User: The target is the exodeoxyribonuclease VII small subunit from Fluviicoccus.

Target sequence: MSKAKTAPGFNDNFLILQRNAERLREEKDLDIDSLVPLVEESARAYQVCKARIEAVKQALEAHLQSGDSSENMTE

Starting minibinder: PSKELREVLKELKDIFRILIEGAENATPLEPKPILRRIERVEEEAKKLSKKDRKKALLLARYAKAMLASQPEFVRENREVLKMLQ

Co-folded model of the target and the binder:
Amino acid sequence: MSKAKTAPGFNDNFLILQRNAERLREEKDLDIDSLVPLVEESARAYQVCKARIEAVKQALEAHLQSGDSSENMTE
Amino acid sequence: PSKELREVLKELKDIFRILIEGAENATPLEPKPILRRIERVEEEAKKLSKKDRKKALLLARYAKAMLASQPEFVRENREVLKMLQ
Repeated sequence: MSKAKTAPGFNDNFLILQRNAERLREEKDLDIDSLVPLVEESARAYQVCKARIEAVKQALEAHLQSGDSSENMTE
Repeated sequence: PSKELREVLKELKDIFRILIEGAENATPLEPKPILRRIERVEEEAKKLSKKDRKKALLLARYAKAMLASQPEFVRENREVLKMLQ
């Protein structure tokens, strides 16, 4: 089997957050045993999104420090 | 479900909805009012059975962790991420 889908990225985890917000809005009978795994999934997705942003910031800072030829990528 | 459990669940669901929608919509959140609501849940959880109390306190810990990672940080960096993708 190939590794076509190796790691969920920012967008995949952002979609998880969106779906779980909708579930919280729609599911009026969500008990505490069901809420725990939903929140755990959301907390992990939230941390992935935050970690991805930090990694991109560090990669951008490394490009600026090295004087990368891609000087037009600030926006 | 007891009255206390229903109120704790209602508050936790609303807190998590706000935190998650804030992240998805890049909406700035005022952390202190939300933190106070989480702390109130922790106090109300003392009235729950031992099993439900542990779960409510676990959820409160998750809410605090998500609040500390505020969606505003995600919003500020979305534009940078789009330029890099």

All structures and outcomes here are computed predictions, and none comes from a binding measurement. What does the binder mutation L9F do?

Reply: L9F is predicted to weaken binding, so the starting design remains the incumbent, the best so far. Leu9, in the binder's first helix, rests against the target's Asp31 and Ile32. With phenylalanine there, the binder cannot be placed on the target with confidence. The aromatic ring may be too bulky for this spot.

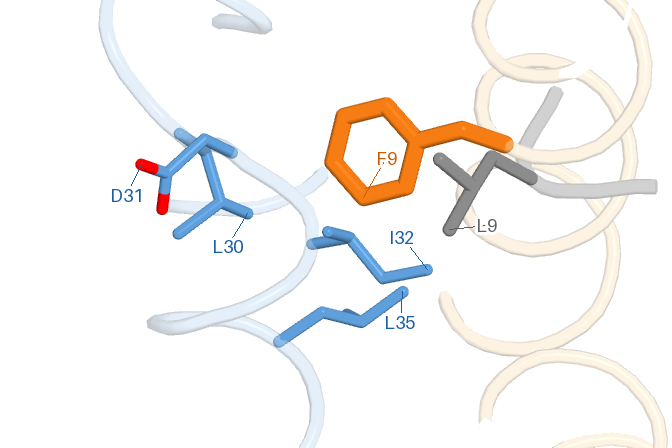
L9F beside target Leu30, Asp31, Ile32 and Leu35, with the old side chain in gray, the new one in orange and target residues in blue. The close-ups each come from a single predicted structure, whose polar contacts are dashed; a bond that most other predictions lack is treated as absent in the text.

User: What about A56M, in the third helix?

Reply: It is expected to reduce affinity and is dropped. Binder Ala56 only grazes target Ile32, and the methionine mutant has no reliable bound arrangement. A light contact need not mean there is a cavity to fill, and a longer side chain may simply crowd its neighbours.

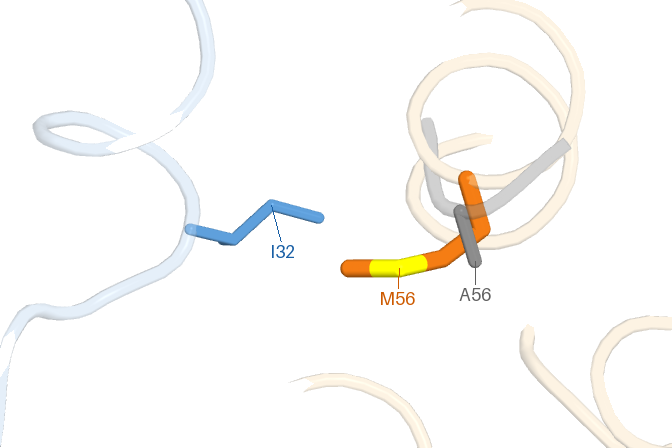
A56M next to target Ile32.

User: How does F16T fare?

Reply: Binding is predicted to weaken, and the incumbent stands. Phe16, on the binder's first helix, lies against target Val39, whereas the threonine mutant yields no trustworthy complex. A small, partly polar side chain probably cannot cover the nonpolar surface that the ring does.

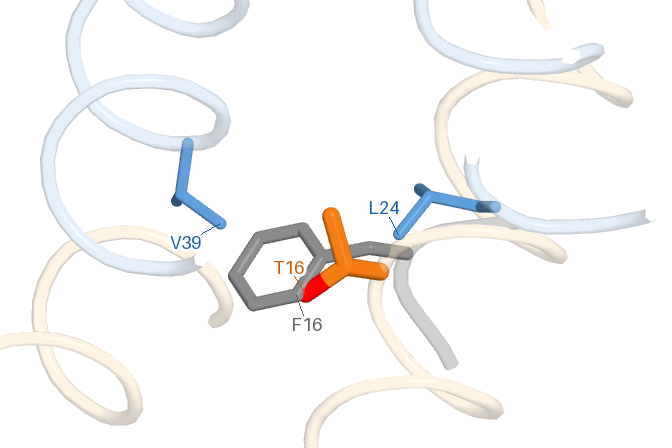
F16T with target Leu24 and Val39.

User: And E76N?

Reply: E76N is predicted to strengthen binding greatly, and this mutant becomes the incumbent. Glu76, in the binder's third helix, has no consistent partner on the target, while Asn76 hydrogen-bonds to target Lys57. That bond may explain the gain, perhaps helped by the removal of a negative charge near target Glu54. The improvement comes even though binder Glu72 now sits close to that same acidic residue.

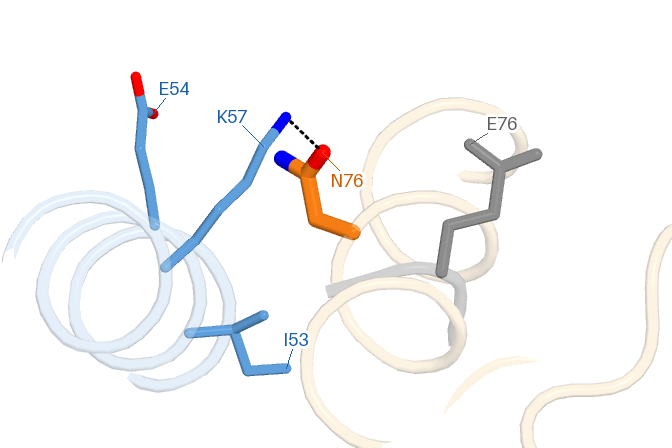
E76N with target Ile53, Glu54 and Lys57, the old binder superimposed on the new pose.

User: What happens with E21D?

Reply: Affinity is expected to fall sharply, so the mutation is discarded. Glu21, in the binder's first helix, forms a salt bridge with target Arg25. Aspartate keeps the charge but is one carbon shorter, apparently too short to reach, and it only brushes target Ala21. A new hydrogen bond from binder Gln70 to target Tyr46 does not make up the difference.

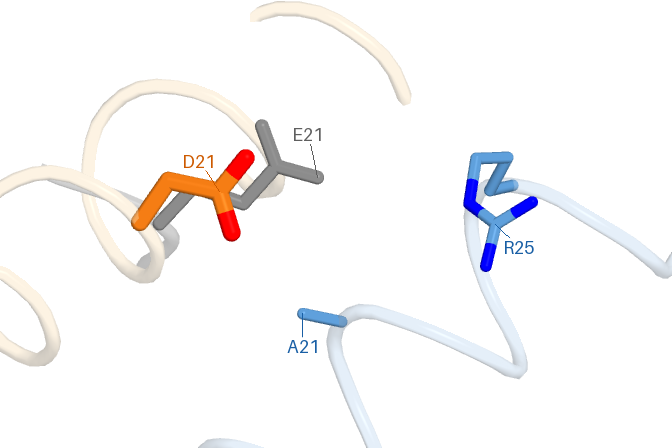
E21D near target Ala21 and Arg25.

User: What does R17Y do?

Reply: Predicted binding is about the same, and the incumbent is kept. Arg17, in the binder's first helix, lies along target Leu24 and Arg25, while tyrosine meets Ala21 and Arg25. Binder Glu21 loses its salt bridge to target Arg25, and binder Glu72 gains one with target Lys50. These changes may cancel, which also suggests that the lost bridge alone may not account for the large cost of E21D.

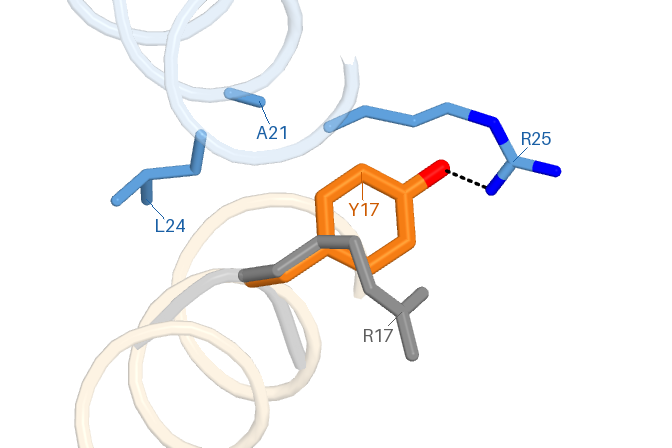
R17Y alongside target Ala21, Leu24 and Arg25.

User: How about L9T?

Reply: L9T is expected to enhance affinity, and it joins E76N in the incumbent. Threonine touches the same target residues as leucine, Asp31 and Ile32, and binder Lys13 gains a hydrogen bond to the backbone of target Glu27. A smaller, more polar side chain may let the first helix settle better against this target loop, which would also fit the result with bulky phenylalanine.

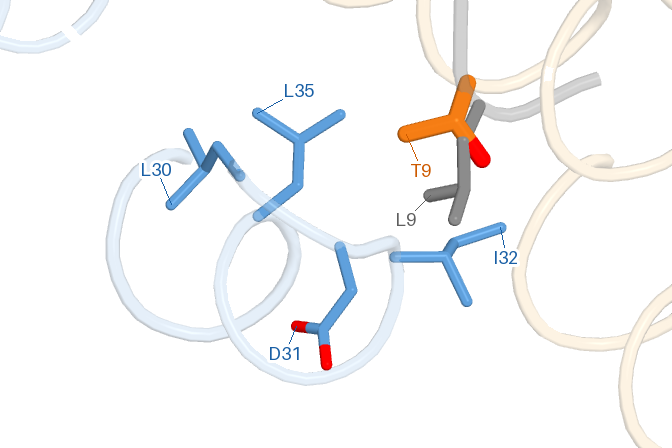
L9T with target Leu30, Asp31, Ile32 and Leu35.

User: And T9K at the same position?

Reply: It is predicted to weaken binding severely, so Thr9 stays in the binder. Threonine fits against target Asp31 and Ile32, but with lysine no dependable binding mode emerges. A positive charge might look like a good match for that aspartate, yet the variants at this position together suggest that compactness matters more.

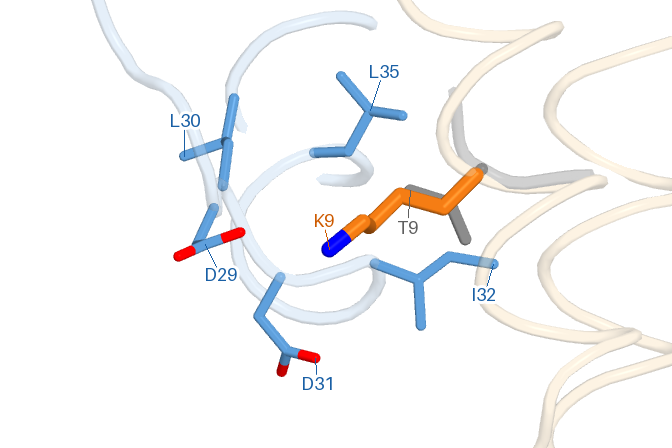
T9K among target Asp29, Leu30, Asp31, Ile32 and Leu35.

User: What is the effect of Y62K?

Reply: Expected affinity is essentially unchanged, and the mutation is not carried forward. Tyr62, in the binder's third helix, covers target Val39, Glu40 and Ala43, and lysine keeps the contacts with Val39 and Glu40. Its long hydrocarbon stem can plausibly stand in for much of the ring, although no salt bridge to the glutamate appears.

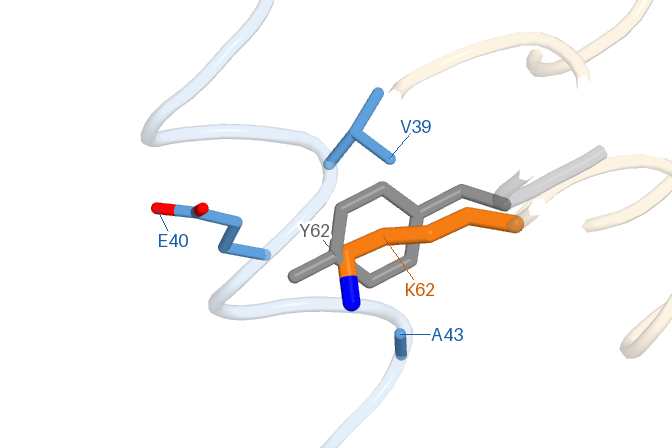
Y62K facing target Val39, Glu40 and Ala43.

User: What about E24D?

Reply: This mutation is predicted to weaken binding and is set aside. Glu24, late in the binder's first helix, leans on target Phe14 and Gln18. Aspartate stays against Gln18 and hydrogen-bonds to it, but no longer reaches Phe14, so the lost nonpolar contact may outweigh the new bond. Farther away, binder Glu79 loses both a salt bridge with target Lys57 and a like-charge approach to target Glu61, which makes the cause less clear.

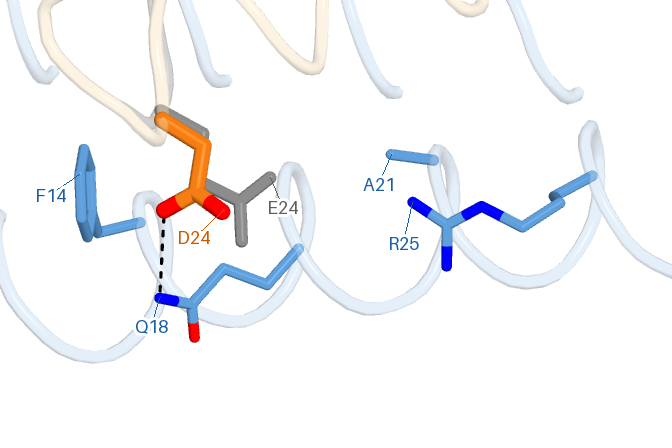
E24D with target Phe14, Gln18, Ala21 and Arg25.

User: How does I20E turn out?

Reply: I20E is expected to reduce affinity greatly, and the incumbent holds. Ile20, in the binder's first helix, nestles among target Leu17, Ala21 and Ser42. Glutamate hydrogen-bonds to that serine and touches target Ala21 and Leu24, but leaves Leu17. Binder Glu24 also gives up target Phe14 while forming a salt bridge with Arg25. The likely penalty is putting a charge in a mostly hydrophobic patch, where the new polar contacts cannot repay the loss of surrounding water.

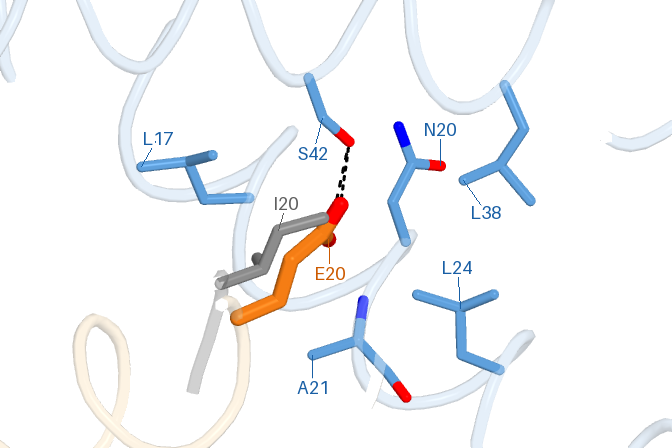
I20E amid target Leu17, Asn20, Ala21, Leu24, Leu38 and Ser42.

User: And V80D?

Reply: Weaker binding is predicted, so valine is retained. Val80, toward the end of the binder's third helix, sits against target Val56 and Lys57, whereas aspartate finds no lasting contact. Binder Phe73 also loses touch with target Tyr46 and Cys49, and binder Glu72 moves away from target Glu54. This suggests that the whole stretch of helix shifts without its hydrophobic foothold.

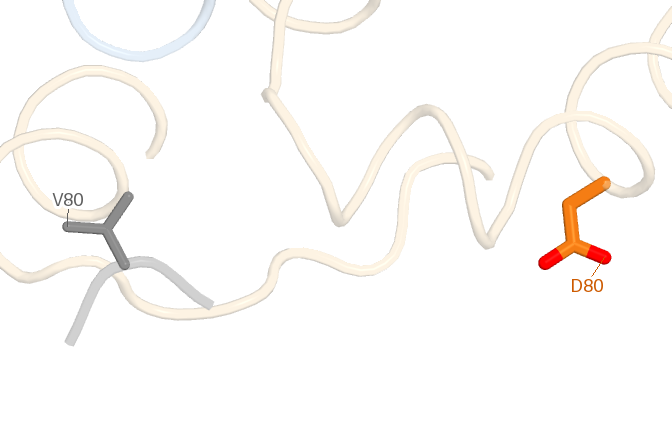
V80D with the old binder superimposed on the new pose and no target residue near enough to draw.

User: What does M66R do?

Reply: It leaves predicted affinity about level, and the incumbent is unchanged. Met66, in the binder's third helix, rests on target Tyr46. Arginine preserves that contact and adds hydrogen bonds to the side chain and backbone of target Ser42. However, binder Ser69 loses its backbone hydrogen bond to target Tyr46, and binder Phe73 and Asn77 part from target Ile53. The local gains seem to be offset farther along the helix.

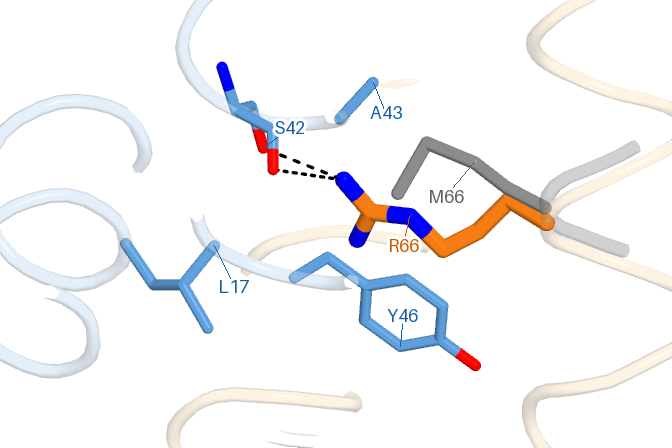
M66R near target Leu17, Ser42, Ala43 and Tyr46.

User: What happens with E24I?

Reply: E24I is predicted to strengthen binding and enters the incumbent alongside L9T and E76N. Isoleucine keeps glutamate's contacts with target Phe14 and Gln18 and also reaches Leu17. This patch appears to reward nonpolar surface: aspartate offers less than glutamate and fares worse, while isoleucine offers more and fares better.

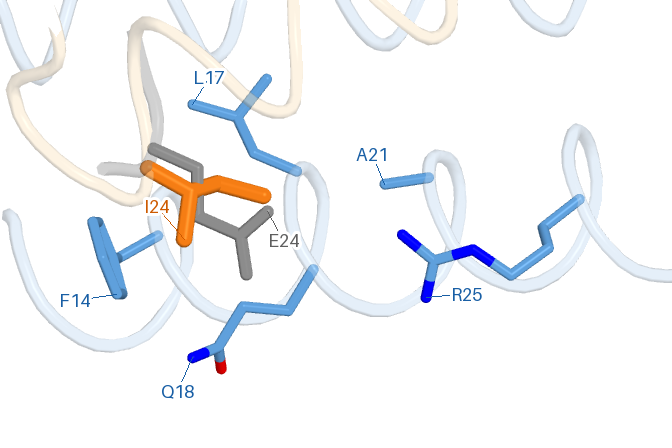
E24I with target Phe14, Leu17, Gln18, Ala21 and Arg25.

User: How about L12D?

Reply: No real change in affinity is expected, so leucine stays. At this position in the binder's first helix, both leucine and aspartate only skim target Leu35. A charge is probably tolerated because the side chain is marginal to the interface, unlike the one at binder position 20.

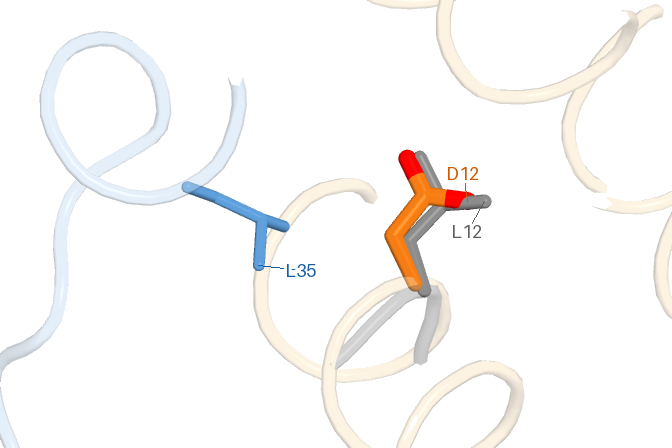
L12D beside target Leu35.

User: What is the effect of N77I?

Reply: The mutation is expected to enhance affinity, making this mutant the incumbent. Asn77, in the binder's third helix, already touches target Ile53, and isoleucine does the same, while binder Phe73 loses its contact with that residue. The contacts alone do not explain the gain. One plausible reading is that a hydrocarbon side chain suits the target's isoleucine better than a polar amide does.

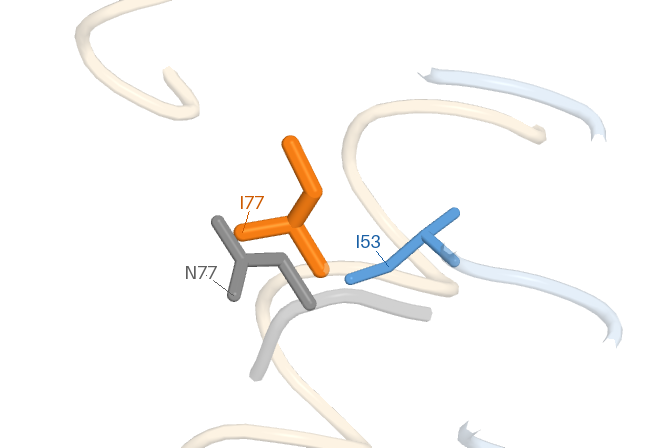
N77I next to target Ile53.

User: And F73L?

Reply: Predicted binding holds roughly steady, and phenylalanine is kept. Phe73, in the binder's third helix, contacts target Tyr46, Cys49 and Lys50, and leucine retains all but Cys49. Target Tyr46 meanwhile loses a hydrogen bond with binder Ser69 and gains one with the backbone of binder Met66. A smaller hydrophobic residue seems able to do much the same job.

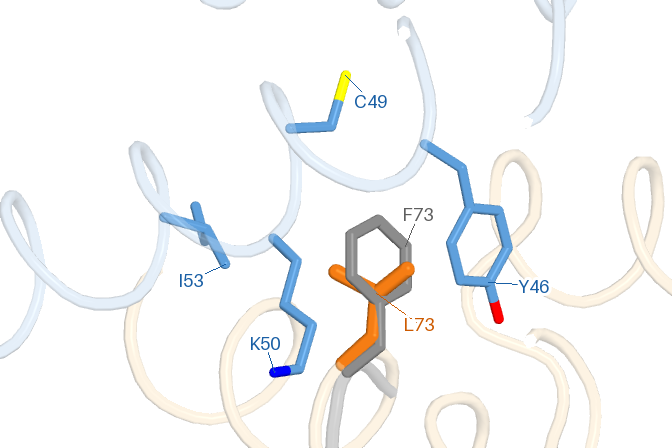
F73L with target Tyr46, Cys49, Lys50 and Ile53.

User: How does L59I fare?

Reply: It is predicted to make little difference to binding, so the incumbent remains. Leu59, in the binder's third helix, fits among target Ile32, Leu35, Val36 and Val39, and isoleucine meets the same residues. This hydrophobic patch apparently accepts either branching pattern in a side chain of this size.

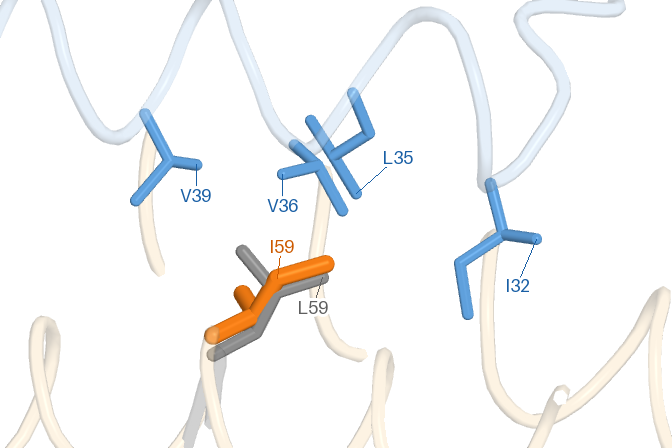
L59I among target Ile32, Leu35, Val36 and Val39.

User: Which design is best overall?

Reply: The one carrying L9T, E24I, E76N and N77I, which is predicted to bind far more strongly than the starting design.

Its sequence: PSKELREVTKELKDIFRILIEGAINATPLEPKPILRRIERVEEEAKKLSKKDRKKALLLARYAKAMLASQPEFVRNIREVLKMLQ

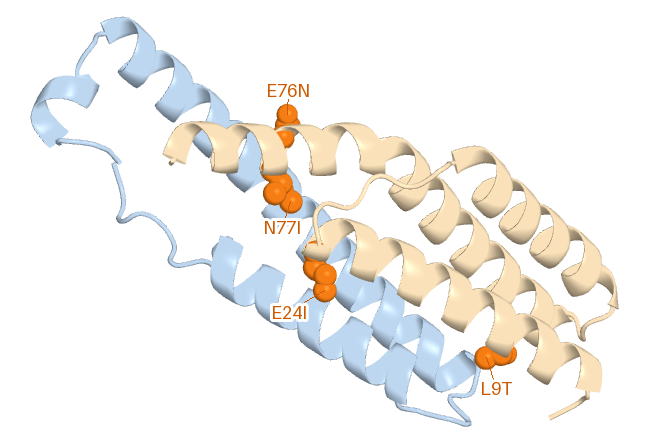
The whole final complex, with the target in pale blue, the binder in pale orange and the side chains that differ from the start as orange spheres.

User: What does this target want from a binder?

Reply: The predictions favor a largely hydrophobic face built from the binder's first and third helices. On the first, Phe16 meets target Val39, Ile20 meets target Leu17 and Ala21, and Ile24 covers target Phe14, Leu17 and Gln18. On the third, Leu59 occupies the patch running from target Ile32 to Val39, Phe73 lies by target Tyr46, Ile77 meets target Ile53, and Val80 rests on target Val56 and Lys57. There is some latitude, since isoleucine at binder position 59, lysine at 62, arginine at 66 and leucine at 73 each do about as well, as do tyrosine at 17 and aspartate at the marginal position 12.

Around that face, the predictions favor polar residues of suitable length: a compact threonine at 9 beside target Asp31 and Ile32, a glutamate at 21 that reaches target Arg25, and a neutral asparagine at 76 for target Lys57. They disfavor bulky or long side chains at binder positions 9 and 56, a small polar residue at 16, acidic residues at 20 and 80, and shortening to aspartate at 21 or 24. An added hydrogen bond is no guarantee of better predicted affinity when hydrophobic contact is lost along with it.